# Nanobody edits at the surface of a snake caspase recruitment domain protein

The target is caspase recruitment domain-containing protein 17, isoform X1, from Colubridae, possibly a single domain of the full protein. The site is largely helical and mixes charged and hydrophobic side chains. All structures and binding outcomes here are computed predictions, and none is an assay measurement.

Target sequence: MADKKLGEVRTEFIKRVNKTIIKQLLDELLCVGIMSDEEVEEVNVTDKTQDQARILIDNVRKKGPEASRRFIVFLLDRNAFLAEQLDLQAFTAVMLNLLGSACQKFRKSLT

Starting nanobody sequence: QVQLVESGGGLVQPGRSLRLSCAASGYILSLRLVAWYRQAPGKQRELVASIGPDGETQYADSVKGRFTISRDNGKNTVYLQMNSLKPEDTAVYYCNVPVLPYWGQGTQVTVSS

In silico complex, binder last:
Amino acid sequence: MADKKLGEVRTEFIKRVNKTIIKQLLDELLCVGIMSDEEVEEVNVTDKTQDQARILIDNVRKKGPEASRRFIVFLLDRNAFLAEQLDLQAFTAVMLNLLGSACQKFRKSLT
Amino acid sequence: QVQLVESGGGLVQPGRSLRLSCAASGYILSLRLVAWYRQAPGKQRELVASIGPDGETQYADSVKGRFTISRDNGKNTVYLQMNSLKPEDTAVYYCNVPVLPYWGQGTQVTVSS
Repeated sequence: MADKKLGEVRTEFIKRVNKTIIKQLLDELLCVGIMSDEEVEEVNVTDKTQDQARILIDNVRKKGPEASRRFIVFLLDRNAFLAEQLDLQAFTAVMLNLLGSACQKFRKSLT
Repeated sequence: QVQLVESGGGLVQPGRSLRLSCAASGYILSLRLVAWYRQAPGKQRELVASIGPDGETQYADSVKGRFTISRDNGKNTVYLQMNSLKPEDTAVYYCNVPVLPYWGQGTQVTVSS
């Protein structure tokens, strides 16, 4: 289950992530409706990167397996080295049907 | 259907260069992160370089400064320019779109005197 996988990698994600990845994740999660404007602002007003990471990954993890799958897919698409360090490719190979709903921005840029 | 085809491998002497290509059909590579991996005999596959949809690149420490990943959107192709090749670079090189994933058959690079 993707939410269990996020729980497993939580500590390593918090240690390794940077603000650029956090901002990109927030933009994507807001776009697909997983996080609200209020939830994104809670992260944005937090000063330390590691605290932002905690708020972000816990918010997504608590929303269940589909939200957590979208988080993992986004990381694979933006930072392969981080995804490798978190062993996310092995998880995705098992979870073959993750490419359901996509953000309309991604679909428009495909056309 | 999506196909990725690697090419450009070969046998070269240390210090020489090779340029690998990853050509896609049935998929637009510029929309996703594309990565090069390599696997030497008896070793686990390792991530070598990646290029994101925004054009940002990352490299393994062992190849930084020697390898360059690039994308030609007009040809739907991702390249790996490998300069100053060492015997340690000998491996089968694969391109992959990690989100999907799709793996090609790979291209052999052998660096030997």

Numbering is sequential along each chain and follows no antibody scheme. The nanobody initially meets the target from V73 to F81 and at Q89. Each step edits the working design, the best binder so far, and is compared with it.

## CDR3 and CDR2 along the helical site

Step 1 introduces V99A in CDR3, where the valine rests against target V73, L76 and D77. With this edit, predicted engagement is preserved. Alanine only grazes L76 and D77, suggesting that the valine's packing contributes little. The working design is unchanged.

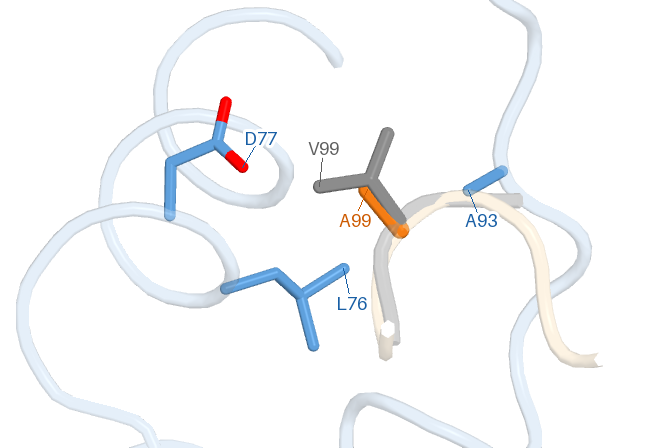
V99A near target L76, D77 and A93, with the old binder overlaid on the new pose, the old side chain gray, the new one orange and target residues blue. In every panel, a dashed line is a polar contact in that particular model; only those that persist from model to model count as bonds in the text.

Step 2 makes S50I in CDR2, replacing a serine in light contact with target A80 and F81. In terms of predicted binding, this is a large step backward, and it is discarded. No reliable pose emerges. Although the neighbors are hydrophobic, there is probably too little room for a larger side chain.

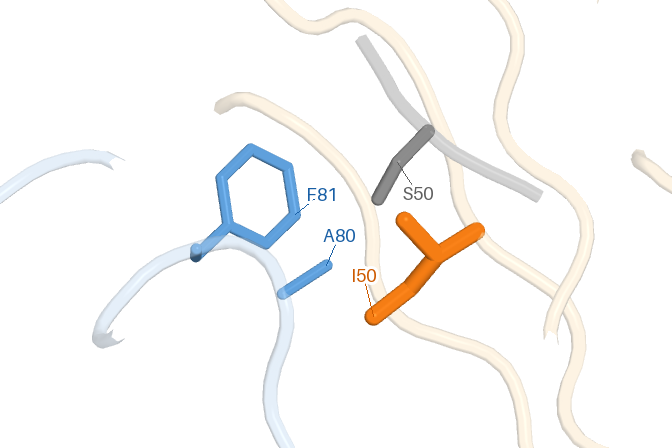
S50I beside target A80 and F81.

Step 3 combines L33E, P53K and N96T. Binder L33 lies against target D77 through A80 and hydrogen-bonds to D77 through its backbone, P53 brushes D77 and R78, and N96 brushes Q89. The binder ends up with weaker predicted binding, and the edits are dropped. E33 contacts only A80, K53 approaches the like charges of target R78 and R107, and T96 has no steady partner. Lost packing and charge repulsion may both contribute.

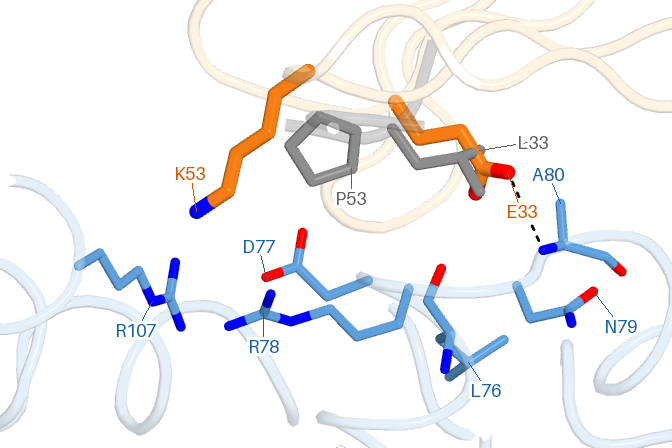
L33E and P53K near target D77, R78, A80 and R107.

Step 4 tests D54S, at an aspartate that only skims target Q24 and R78. Engagement is expected to hold, and the working design stands. Serine makes no steady contact, and the hydrogen bond from binder Y37 to target Q89 disappears. Neither position seems important in this pose.

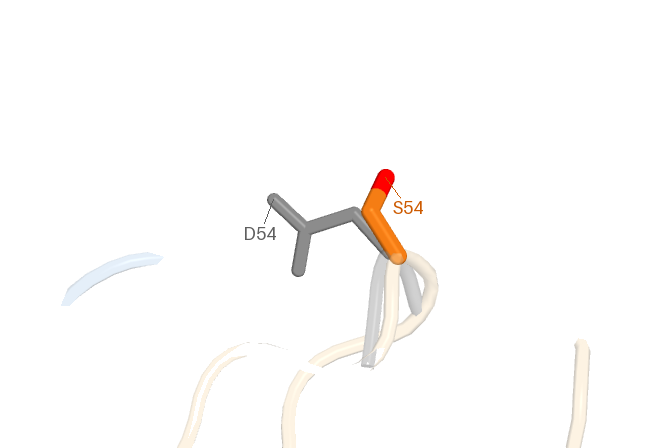
D54S, with the old binder overlaid on the new pose and no target residue close enough to draw.

Step 5 pairs S50V with Y59I. Both original residues lightly touch target F81, and the serine also reaches A80. The pair is a large setback for predicted binding and is not kept. The pose is unreliable, as with S50I, which points to crowding at position 50 without clearing Y59I.

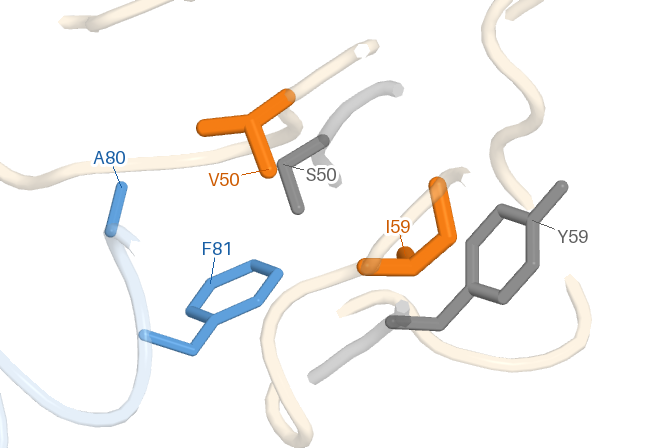
S50V and Y59I near target A80 and F81.

Step 6 applies P53R and Y59L. The proline grazes target D77 and R78, and the tyrosine grazes F81. The binder is predicted to bind better, and this becomes the working design. R53 forms salt bridges with target E28 and D77 despite the nearby positive R78, while L59 remains peripheral. Binder V99 and L100 gain packing on target L99 and L96, respectively. Arginine's long reach and broad charged tip may let it join two acids that lysine did not in step 3, though neither edit is tested alone.

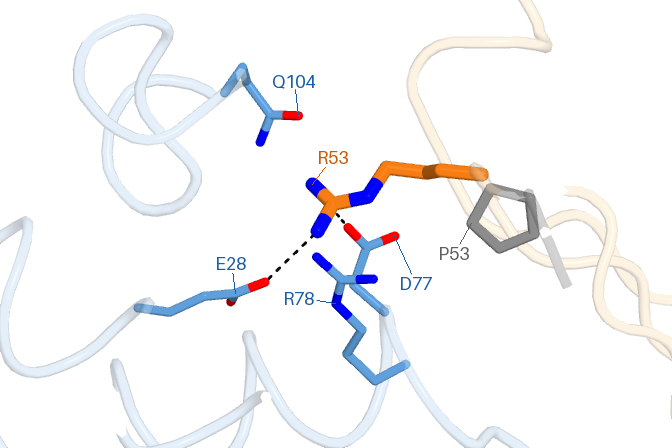
P53R among target E28, D77, R78 and Q104.

## The CDR loops around target D77 and L99

Step 7 introduces R32P, L33I and D54S. Binder R32 now rests on target L99, L33 covers D77, R78 and A80, and D54 has a salt bridge with R78. Engagement will likely be impaired, so the edits are dropped. The pose shifts: P32 and I33 reach only D77, S54 has no steady partner, and binder R53 loses its bridge to target E28. Together, the edits appear to loosen both packing and charge pairing.

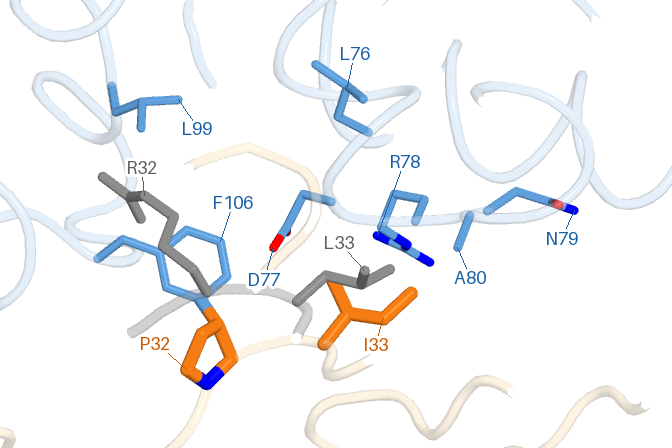
R32P and L33I near target D77, R78, A80 and L99.

Step 8 combines R32N, S50R and L100F, at residues that lie against target L99, F81 and L96, respectively. Predicted binding falls far behind the working design, which is retained. No dependable pose is found. A long, charged side chain in the apparently tight space at position 50 is a plausible cause.

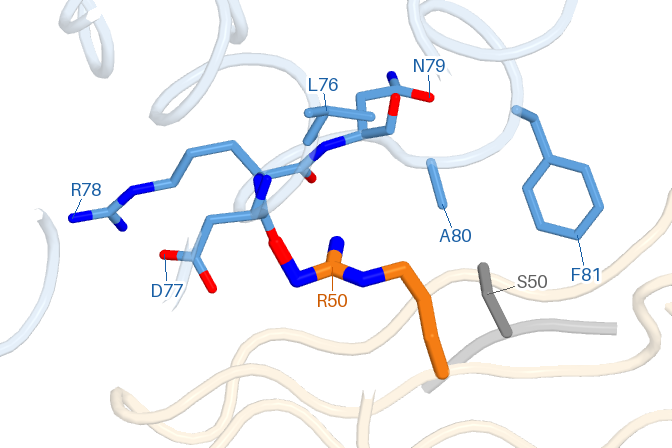
S50R near target D77, N79, A80 and F81.

Step 9 alters the same positions and contacts with R32I, S50L and L100F. The binder ends up far worse in predicted binding, and the set is discarded. Again the pose is unresolved. This fits a size limit at position 50 regardless of polarity, although the other edits may contribute.

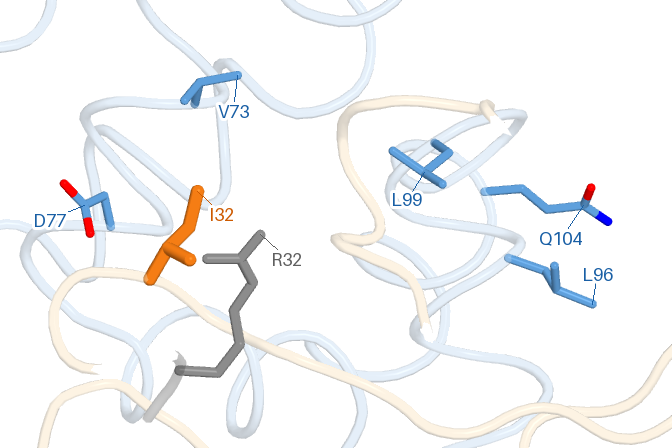
R32I near target D77, L96, L99 and Q104.

Step 10 revisits V99A, with the valine now against target L76, D77 and L99. Engagement will likely be preserved, and the working design stays. Alanine keeps only the D77 packing, while binder R32 gains a hydrogen bond to the backbone of target L99. The extra bulk of valine again seems dispensable.

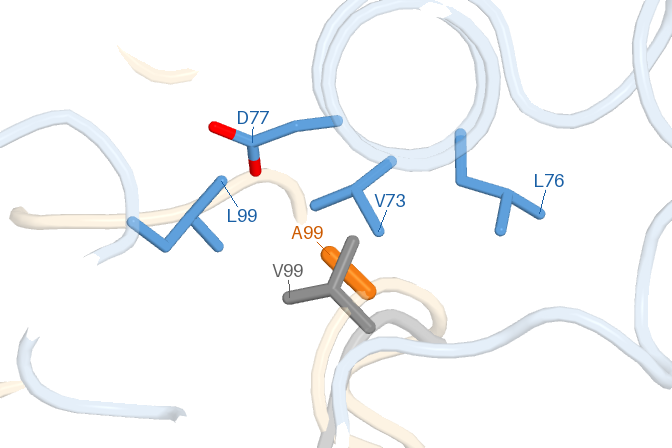
V99A near target V73, L76, D77 and L99.

Step 11 makes P98Y and P101N in CDR3. Both prolines skim target T92, and P98 also skims L76. In predicted binding, the pair is a step backward and is not kept. Y98 packs on target L76, A80, A83 and Q89 and hydrogen-bonds to the A80 backbone, while N101 meets T92. However, binder L33 loses its hydrogen bond to D77, and R53 loses its bridge to E28. The new contacts seem to come at the expense of more useful ones.

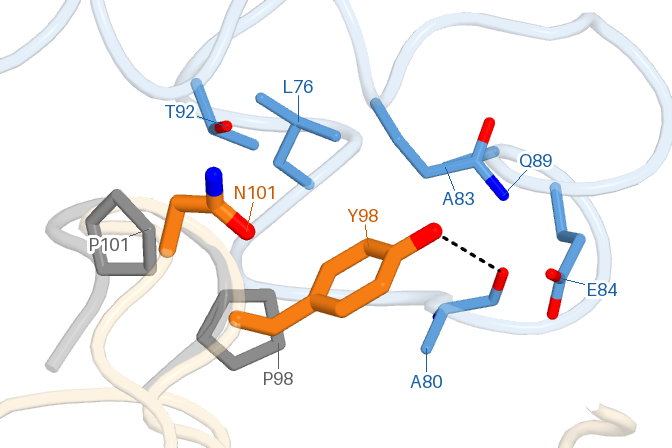
P98Y and P101N near target L76, A80, Q89 and T92.

Step 12 pairs R32I with D54N, at the arginine resting on target L99 and the aspartate bridging to R78. The binder is expected to bind worse, and the edits are dropped. I32 only brushes target D77, and N54 only brushes Q24 and R78. Isoleucine probably lacks the necessary reach, and neutral asparagine cannot form the salt bridge.

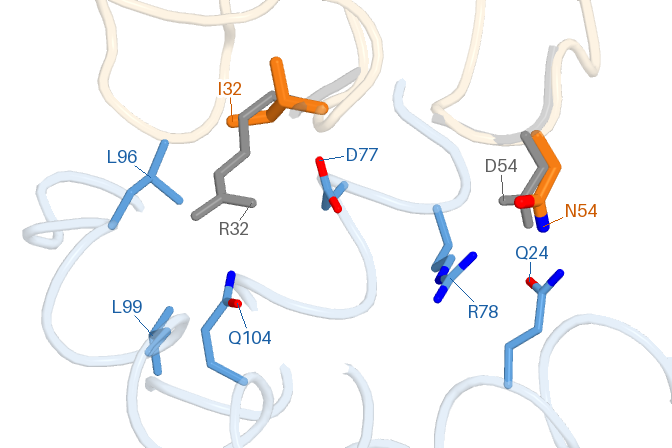
R32I and D54N near target Q24, D77, R78 and L99.

## CDR1, CDR3 and the target's C-terminal stretch

Step 13 tests I28D in CDR1, where the isoleucine has no steady target contact. Engagement will likely be enhanced, and the edit enters the working design. The aspartate has no steady partner either, so the contacts do not explain the gain. Longer-range attraction to target K108 is one possibility.

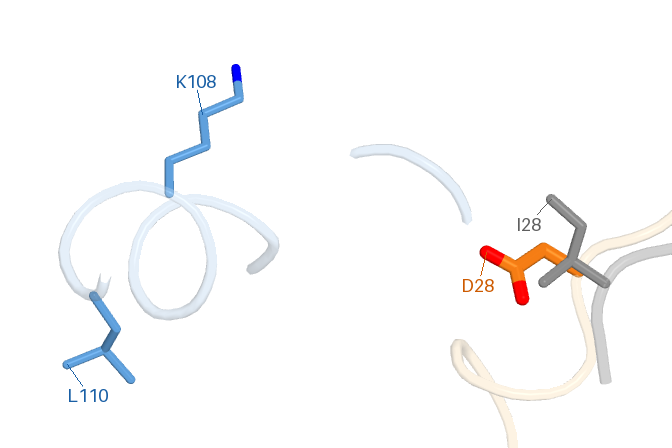
I28D near target K108 and L110.

Step 14 combines L31F, V99A and P101G. Binder L31 grazes target D77 and Q104, V99 lies against V73, L76, D77 and L99, and P101 has no steady contact. In predicted binding, the set improves on the working design and replaces it. F31 packs on target K108, A99 keeps D77 and forms a backbone-to-backbone hydrogen bond with A93, and G101 brushes T92. Binder R32 also gains packing on target D77, L100 packs on L99, and Y37 hydrogen-bonds to E84. V99A alone was neutral in earlier designs, so the gain may come from the aromatic ring, a more flexible CDR3 or the combination.

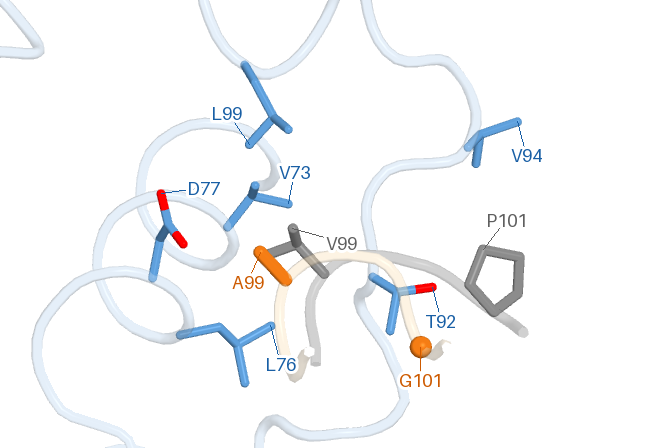
V99A and P101G near target L76, D77, T92 and L99.

Step 15 introduces R32N and D54H. The arginine packs on target D77 and L99 and forms a salt bridge with D77, while the aspartate pairs with R78. The binder ends up with weaker predicted binding, and the edits are discarded. N32 still touches and hydrogen-bonds to D77, but H54 has no steady contact, and binder L100 leaves target L96 and L99. The lost charge pairs and packing probably account for the decline.

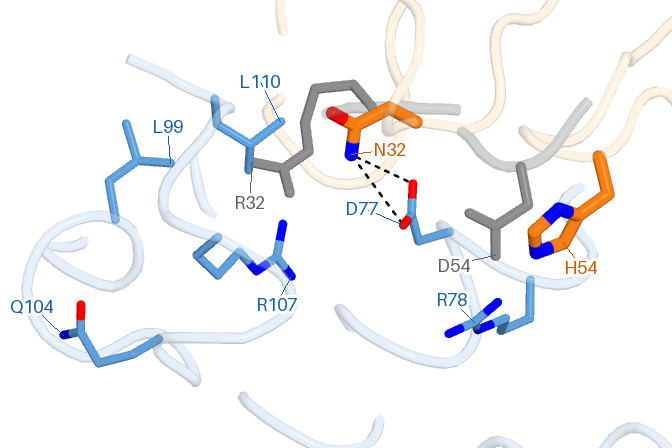
R32N and D54H near target D77, R78, L99 and R107.

Step 16 applies E56L, Q58Y and L100V. Binder E56 skims target R78, Q58 hydrogen-bonds to N79 and rests on F81, and L100 lies against L96 and L99. Engagement will likely be severely impaired, so the working design stands. Without a trustworthy pose the cause is uncertain, though tyrosine may crowd F81 and valine may fall short of the target leucines.

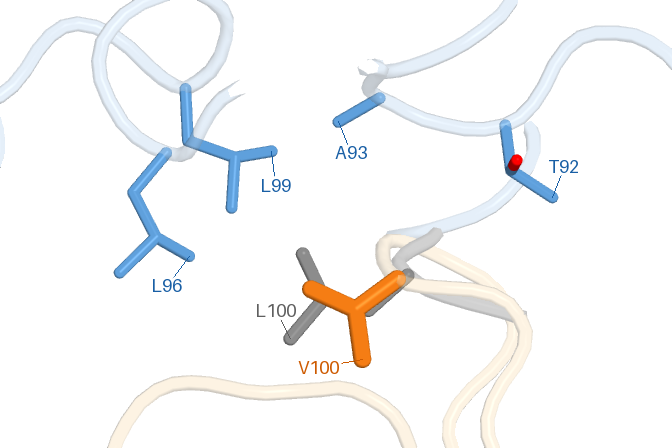
L100V near target A93, L96 and L99, with the variant overlaid on the earlier design's pose.

Step 17 combines F31N, L33G and L100F. Binder F31 rests on target K108, L33 on D77, R78 and A80, and L100 on L96 and L99. Predicted binding takes a step backward, and the set is dropped. N31 only grazes target D77, G33 keeps backbone hydrogen bonding to D77 without the leucine's packing, and F100 meets A93 and L96. Binder R53 gains contacts with D77 and R78, but R32 loses its packing. The added contacts apparently cannot offset the lost hydrophobic ones.

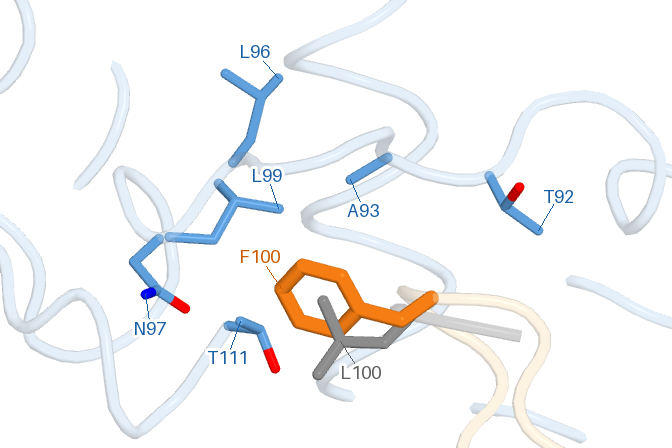
L100F near target T92, A93, L96 and L99.

## The resulting interface

The best design comes from step 14 and carries I28D, L31F, P53R, Y59L, V99A and P101G. It has a confidently modelled interface and is predicted to bind far better than the starting nanobody.

Final sequence: QVQLVESGGGLVQPGRSLRLSCAASGYDLSFRLVAWYRQAPGKQRELVASIGRDGETQLADSVKGRFTISRDNGKNTVYLQMNSLKPEDTAVYYCNVPALGYWGQGTQVTVSS

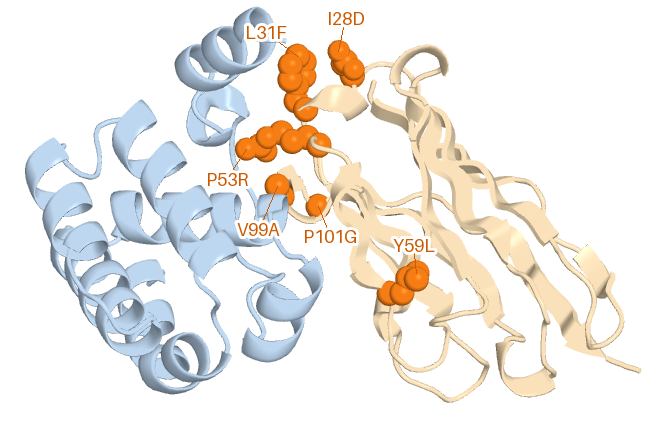
The final complex, with the target pale blue, the binder pale orange and side chains that differ from the start as orange spheres.

## What this target wants from a binder

The predictions favor charge pairing centered on target D77. Binder R32 and R53 both bridge to it, R53 also reaches target E28, and binder D54 pairs with target R78. Hydrophobic packing surrounds these charges, with binder L33 over target D77, R78 and A80, F31 against K108, and L100 against L96 and L99. Binder L47, S50, Q58 and A60 enclose target F81, with Q58 also hydrogen-bonding to N79. Most of these preferences are inferred from combined edits.

The evidence from single edits favors a small serine at binder position 50 and aspartate over isoleucine at 28, while 99 accepts alanine or valine. The predictions argue against enlarging position 50, removing the charges at 32 and 54 together, or adding CDR3 bulk that costs the existing links to target D77 and E28.